Side-chain substitutions in a minibinder against a PadR family regulator

Target, a PadR family transcriptional regulator from Methylobacterium (possibly one domain of it): MKGKLRPSLHYRLVLLTRERRFYAEGYRDILQLQKLGLVEPTGIASDNGSQEWQITDAGRIALQDHDKDGT

Starting binder, 77 residues: SELMRLIYEIADLITAIRRLARKDPNNPEIKKKAKEEARIDEEIAKNMSDSPEFIKKLKELIEKLKKLYQEIKSILQ

This is the structural model for those sequences.
Amino acid sequence: MKGKLRPSLHYRLVLLTRERRFYAEGYRDILQLQKLGLVEPTGIASDNGSQEWQITDAGRIALQDHDKDGT
Amino acid sequence: SELMRLIYEIADLITAIRRLARKDPNNPEIKKKAKEEARIDEEIAKNMSDSPEFIKKLKELIEKLKKLYQEIKSILQ
């Protein structure tokens, strides 16, 4: 069972457990989390091209696994 | 780990700051504080590591976030 995330990705995932957040288009950490299936867009976009993101169920499970390994 | 505990504390502080700021979102003093919070968030994400130097920096940033929270709370009164 591998639940380790790079620290920057872990931080972003923890933030998204608290509430949805807007990120600019092409933001590297969010795209990496999306590739892993841990976050997804909500479908809401702002006028400046950023979009809102939320954590997925897989993201919540991955965070739980990461927290167990870090303990 | 100490880094994990600090990450969760920061996430809670940032969320609390943002929720407070939304109570008066067009107030220019609150907008300034929200921009400072966003800048601190970017600094944390950009430099995130488990090095002792960054953990010390995180503790300093936590104190700045606590101050921002109290300043917004004071403005809202």

The site was mostly helical. It included the target's P7, S8, H10, Y11, R12, V14, L15 and R18, the nearby E19 and R21, and a later stretch carrying H66, D67, G70 and T71. The binder faced it with its first two helices and adjoining loop residues. Nothing was measured: all structures and outcomes here came from computational prediction. Each mutant was compared with the parent sequence, the best design up to that point, and all substitutions were in the binder.

The first mutant, M to N at position 4, was expected to enhance affinity. In the first helix, methionine had rested against the target's H66, D67 and G70. Asparagine instead formed hydrogen bonds to target H10 and D67, suggesting that its amide suited these polar neighbors. N4 was carried forward.

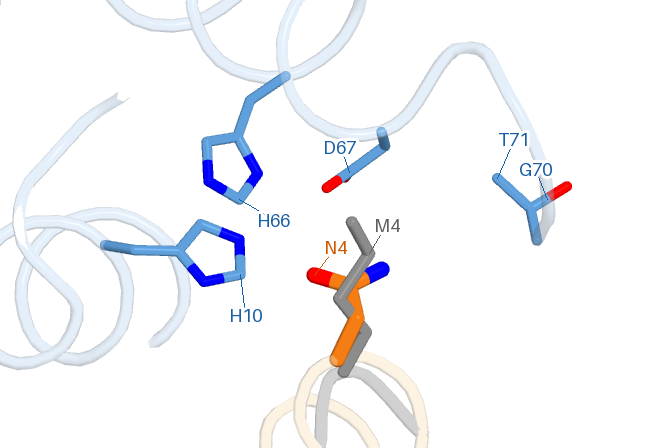
M to N at position 4 near target H10, H66, D67, G70 and T71, with the old side chain gray, the new one orange and target residues blue. Only one of the repeated predictions is pictured each time, with dashes for its possible hydrogen bonds; the discussion ignores those that don't recur across predictions.

Combining D to Y at position 41 with I to M at position 44 was disfavored by the calculation. In the second helix, D41 had made a hydrogen bond to target Y11 and salt bridges to target R12 and R21. Tyrosine lay against the target's Y11, L15 and R21 and hydrogen-bonded to its R12 and Y23, while methionine kept isoleucine's contact with Y11. The new contacts may not have repaid the loss of a negative charge beside arginines, though neither substitution was isolated.

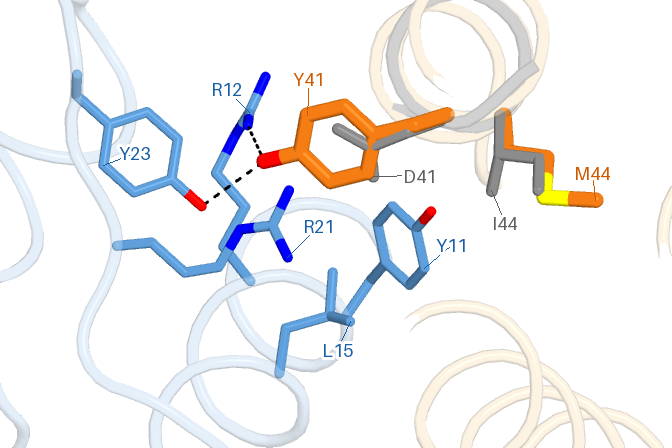
D to Y at position 41 and I to M at position 44, with target Y11, R12, L15, R21 and Y23.

With N to Y at position 4 and T to D at position 15, predicted binding was weaker. Tyrosine leaned on target H10 and H66 without asparagine's hydrogen bonds. T15, in the first helix, had touched target R18 and E19; aspartate kept the former but put a negative charge near the glutamate. Binder Y8 and A11 also lost packing. Either substitution could have been responsible.

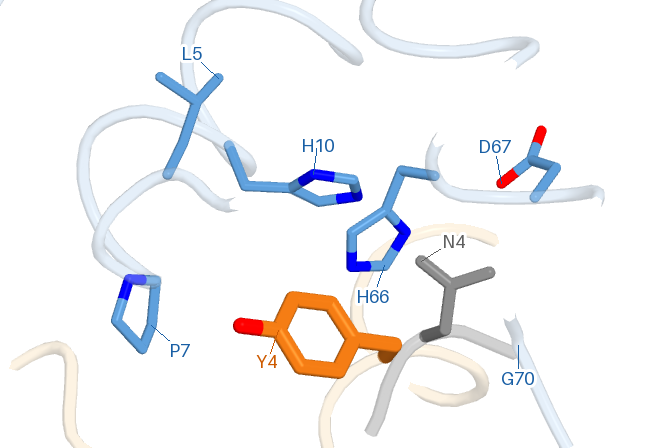
N to Y at position 4, with target H10, H66, D67 and G70.

L to V at position 3, together with T to N at position 15, was expected to reduce affinity. Valine gave up leucine's marginal contact with target P7, and asparagine retained target R18 but not E19. Binder I7, I10 and I14 each lost a contact too, so the first helix may have sat less snugly.

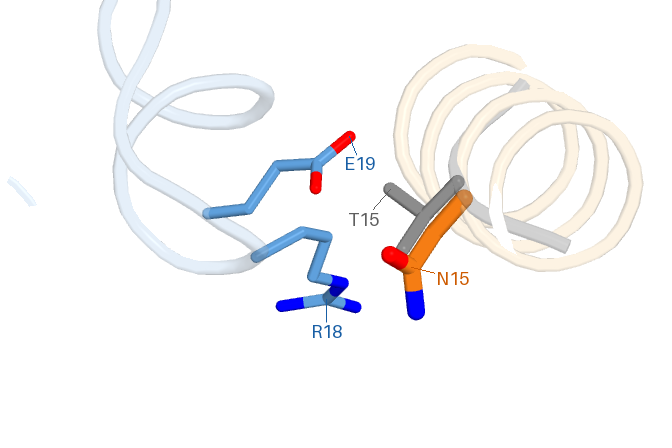
T to N at position 15, with target R18 and E19.

The calculation disfavored R to N at position 22 paired with D to Y at position 41. R22, in the first helix, had formed a salt bridge with target E19, whereas asparagine found no lasting partner. Tyrosine made only a backbone hydrogen bond with target Y11. Removing charge pairs at both positions was a plausible cause.

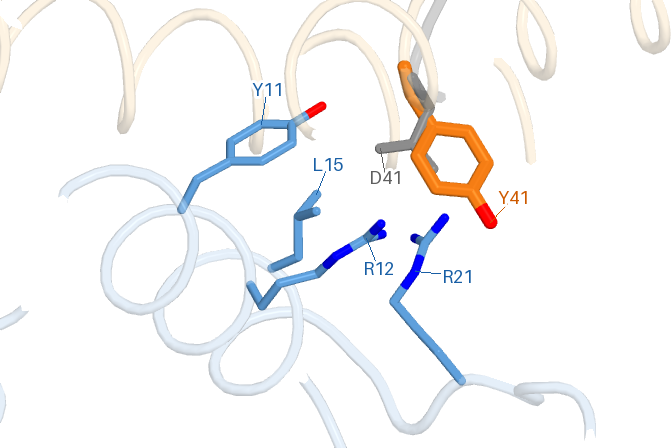
D to Y at position 41, with target Y11, R12, L15 and R21.

For N to I at position 4 with I to V at position 7, predicted binding was stronger. Isoleucine exchanged the amide's hydrogen bonds for packing against target D67, G70 and T71. Valine, one turn along, kept the same target neighbors, H10, Y11 and V14. Hydrogen bonding at position 4 thus appeared dispensable, although the gain could not be assigned to either residue. Both entered the parent sequence.

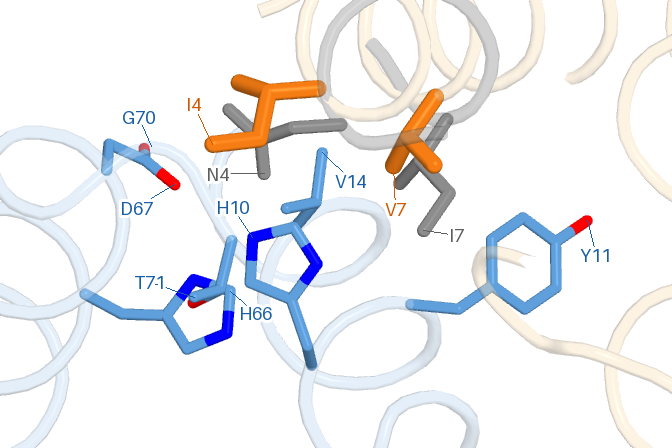
N to I at position 4 and I to V at position 7, with target H10, Y11, V14, D67, G70 and T71.

R to H at position 19 left predicted affinity about the same. This first-helix residue traded a salt bridge with target E19 for a hydrogen bond to it, apparently an adequate replacement. The parent sequence kept arginine.

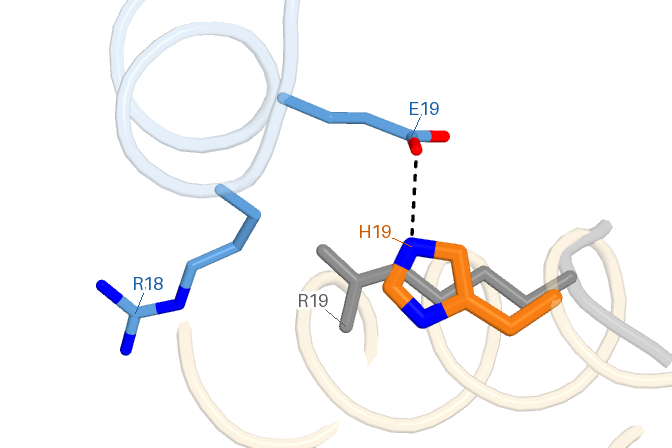
R to H at position 19, with target R18 and E19.

A mutant with I to L at position 14 and A to G at position 45 was favored by the calculation. I14, in the first helix, had packed against target L15, and A45, in the second, against target Y11. Their replacements only grazed the target. Binder R18 gained a salt bridge to target E19, but binder I10 lost its packing on target Y11, and binder E42 lost its bonds to target R12 and Y27. The contacts did not readily explain the result. Both substitutions were kept.

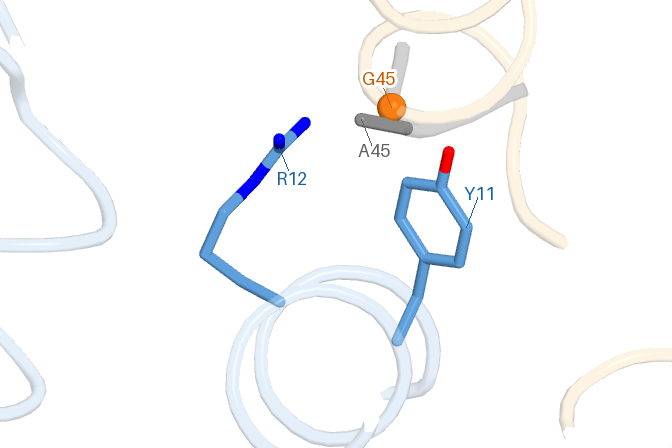
A to G at position 45, with target Y11 and R12.

The calculation was essentially indifferent to R to L at position 18 with E to D at position 37. Binder R18 had paired with target E19 but also lay near the like-charged target R21. Leucine simply rested on E19, so losing an attraction and a repulsion may have balanced out. Aspartate, in the second helix, lost a faint contact with R21. Neither was adopted.

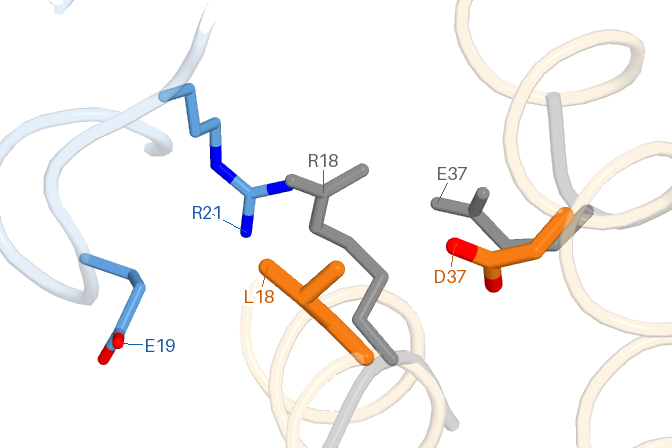
R to L at position 18 and E to D at position 37, with target E19 and R21.

A to S at position 11 had little effect on predicted binding. In the first helix, alanine had sat against target L15, while serine only brushed target V14, L15 and R18. Binder L14 gained packing on target Y11 and L15, perhaps compensating. Alanine stayed.

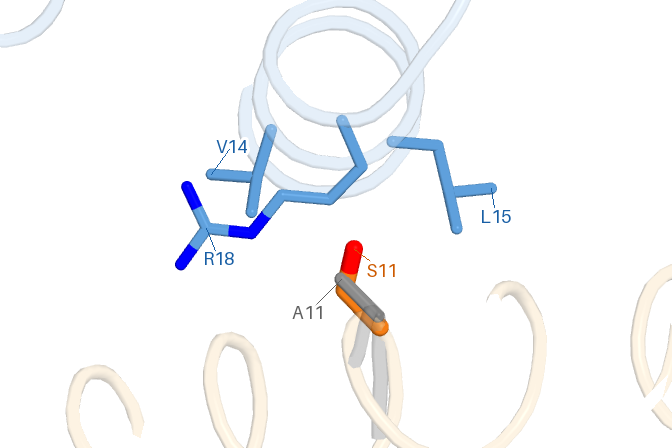
A to S at position 11, with target V14, L15 and R18.

I to F at position 44 was expected to reduce affinity. Isoleucine had packed against target Y11, but phenylalanine held no consistent target contact, although binder D41 now packed on that tyrosine. The rigid ring probably fitted the space poorly.

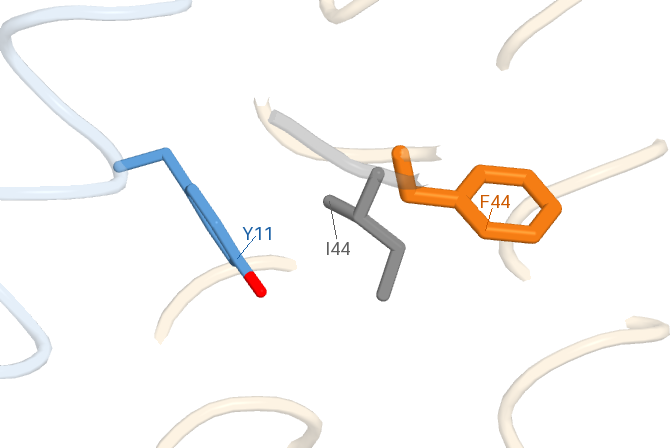
I to F at position 44, with target Y11.

With I to V at position 44, predicted binding was nearly unchanged. Valine preserved the contact with target Y11, and binder L14 gained packing on target Y11 and L15. A smaller branched side chain seemed sufficient, but the parent sequence retained isoleucine.

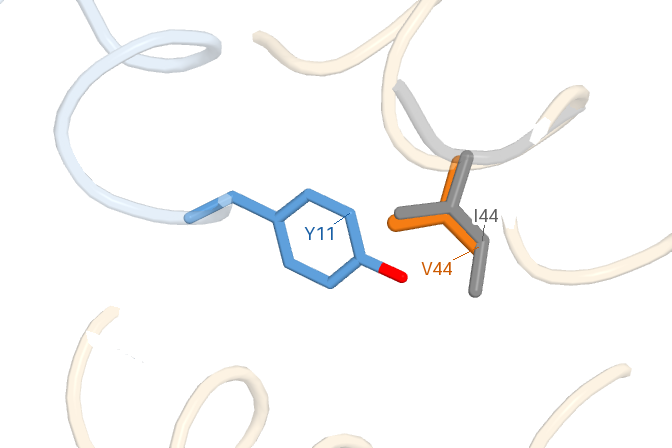
I to V at position 44, with target Y11.

Predicted binding was weaker for R to D at position 19 with E to F at position 37. Arginine had bonded to the backbone of target R18 and formed a salt bridge with target E19; aspartate placed a like charge beside that glutamate. Phenylalanine lost the light touch on target R21. Repulsion was a reasonable explanation, though the substitutions were not separated.

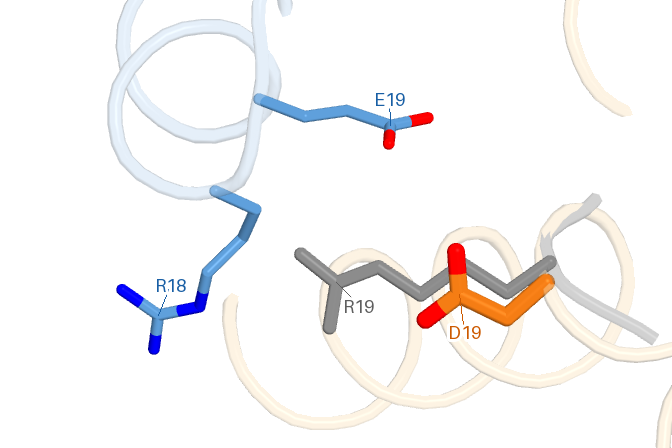
R to D at position 19, with target R18 and E19.

S to Q at position 1 with I to Y at position 4 was disfavored by the calculation. Both residues at the binder's tip made only glancing contact near target G70. Isoleucine had packed against target H66, D67 and G70, whereas tyrosine again settled on H10 and H66. Both mutants carrying Y4 lost its contact with D67, hinting at a poor fit, but each had a second substitution.

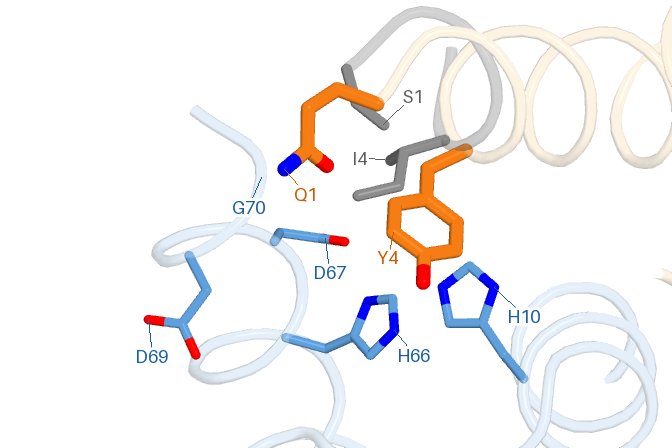
I to Y at position 4 and S to Q at position 1, with target H10, H66, D67 and G70.

V to T at position 7 with R to F at position 19 was roughly neutral in the calculation and was not kept. Threonine, shaped much like valine, still met target H10, Y11 and V14. Phenylalanine lost arginine's bonds to target R18 and E19, suggesting that avoiding a negative charge here mattered more than keeping the salt bridge.

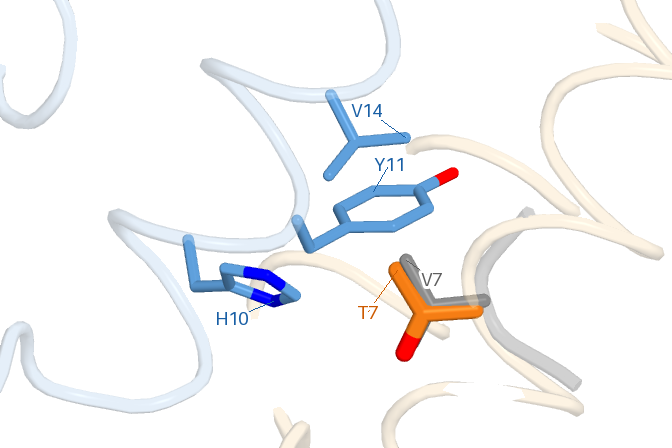
V to T at position 7, with target H10, Y11 and V14.

I to V at position 10 was not expected to shift affinity appreciably. This first-helix residue went from skimming target Y11 to packing against it, and binder L14 and D41 gained contacts, while binder R19 lost its hydrogen bond to the backbone of target R18. These shifts may have offset each other, and isoleucine remained.

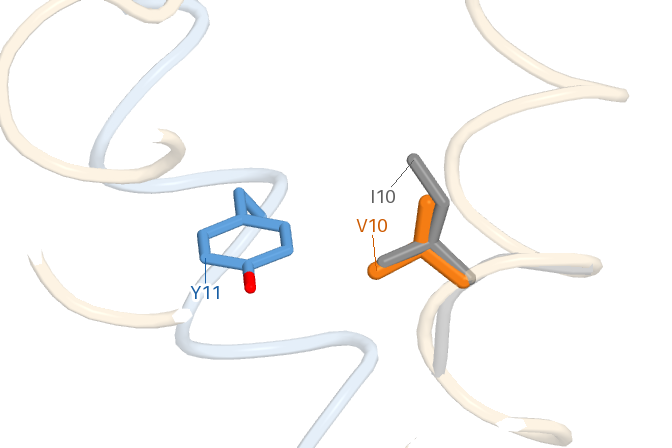
I to V at position 10, with target Y11.

The best design overall carried M to I at position 4, I to V at position 7, I to L at position 14 and A to G at position 45. Its predicted binding was far stronger than that of the starting binder, and its interface was modelled with confidence.

Its sequence: SELIRLVYEIADLLTAIRRLARKDPNNPEIKKKAKEEARIDEEIGKNMSDSPEFIKKLKELIEKLKKLYQEIKSILQ

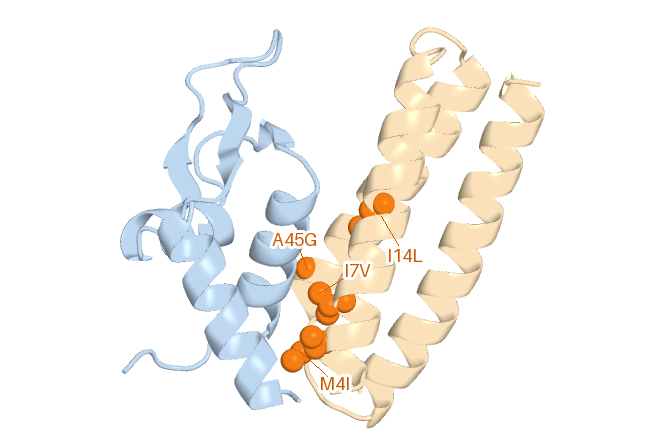
The final complex, with the target pale blue, the binder pale orange and side chains that differ from the start as orange spheres.

Overall, the predictions favored surrounding target Y11 with nonpolar side chains: a compact branched residue at binder position 7, isoleucine or valine at 44, and M48 reaching on to target P7 and S8. Position 4 was best served by a residue that reached target D67, such as isoleucine or asparagine. Binder A11 against target L15, T15 against target R18 and E19, and Y8 against target V14, R18 and D67 completed the packing, although Y8 was never varied. Leucine at 14 and glycine at 45 were favored as a pair, for unclear reasons.

The favored design also matched charges, with binder D12 facing target R18, D41 facing target R12, and arginines at 18, 19 and 22 around target E19, of which 18 and 19 tolerated uncharged replacements. The predictions argued against phenylalanine at 44. Less firmly, because these came with other substitutions, they also argued against tyrosine at 4 or 41, asparagine at 15 or 22, and aspartate at 15 or 19 beside target E19.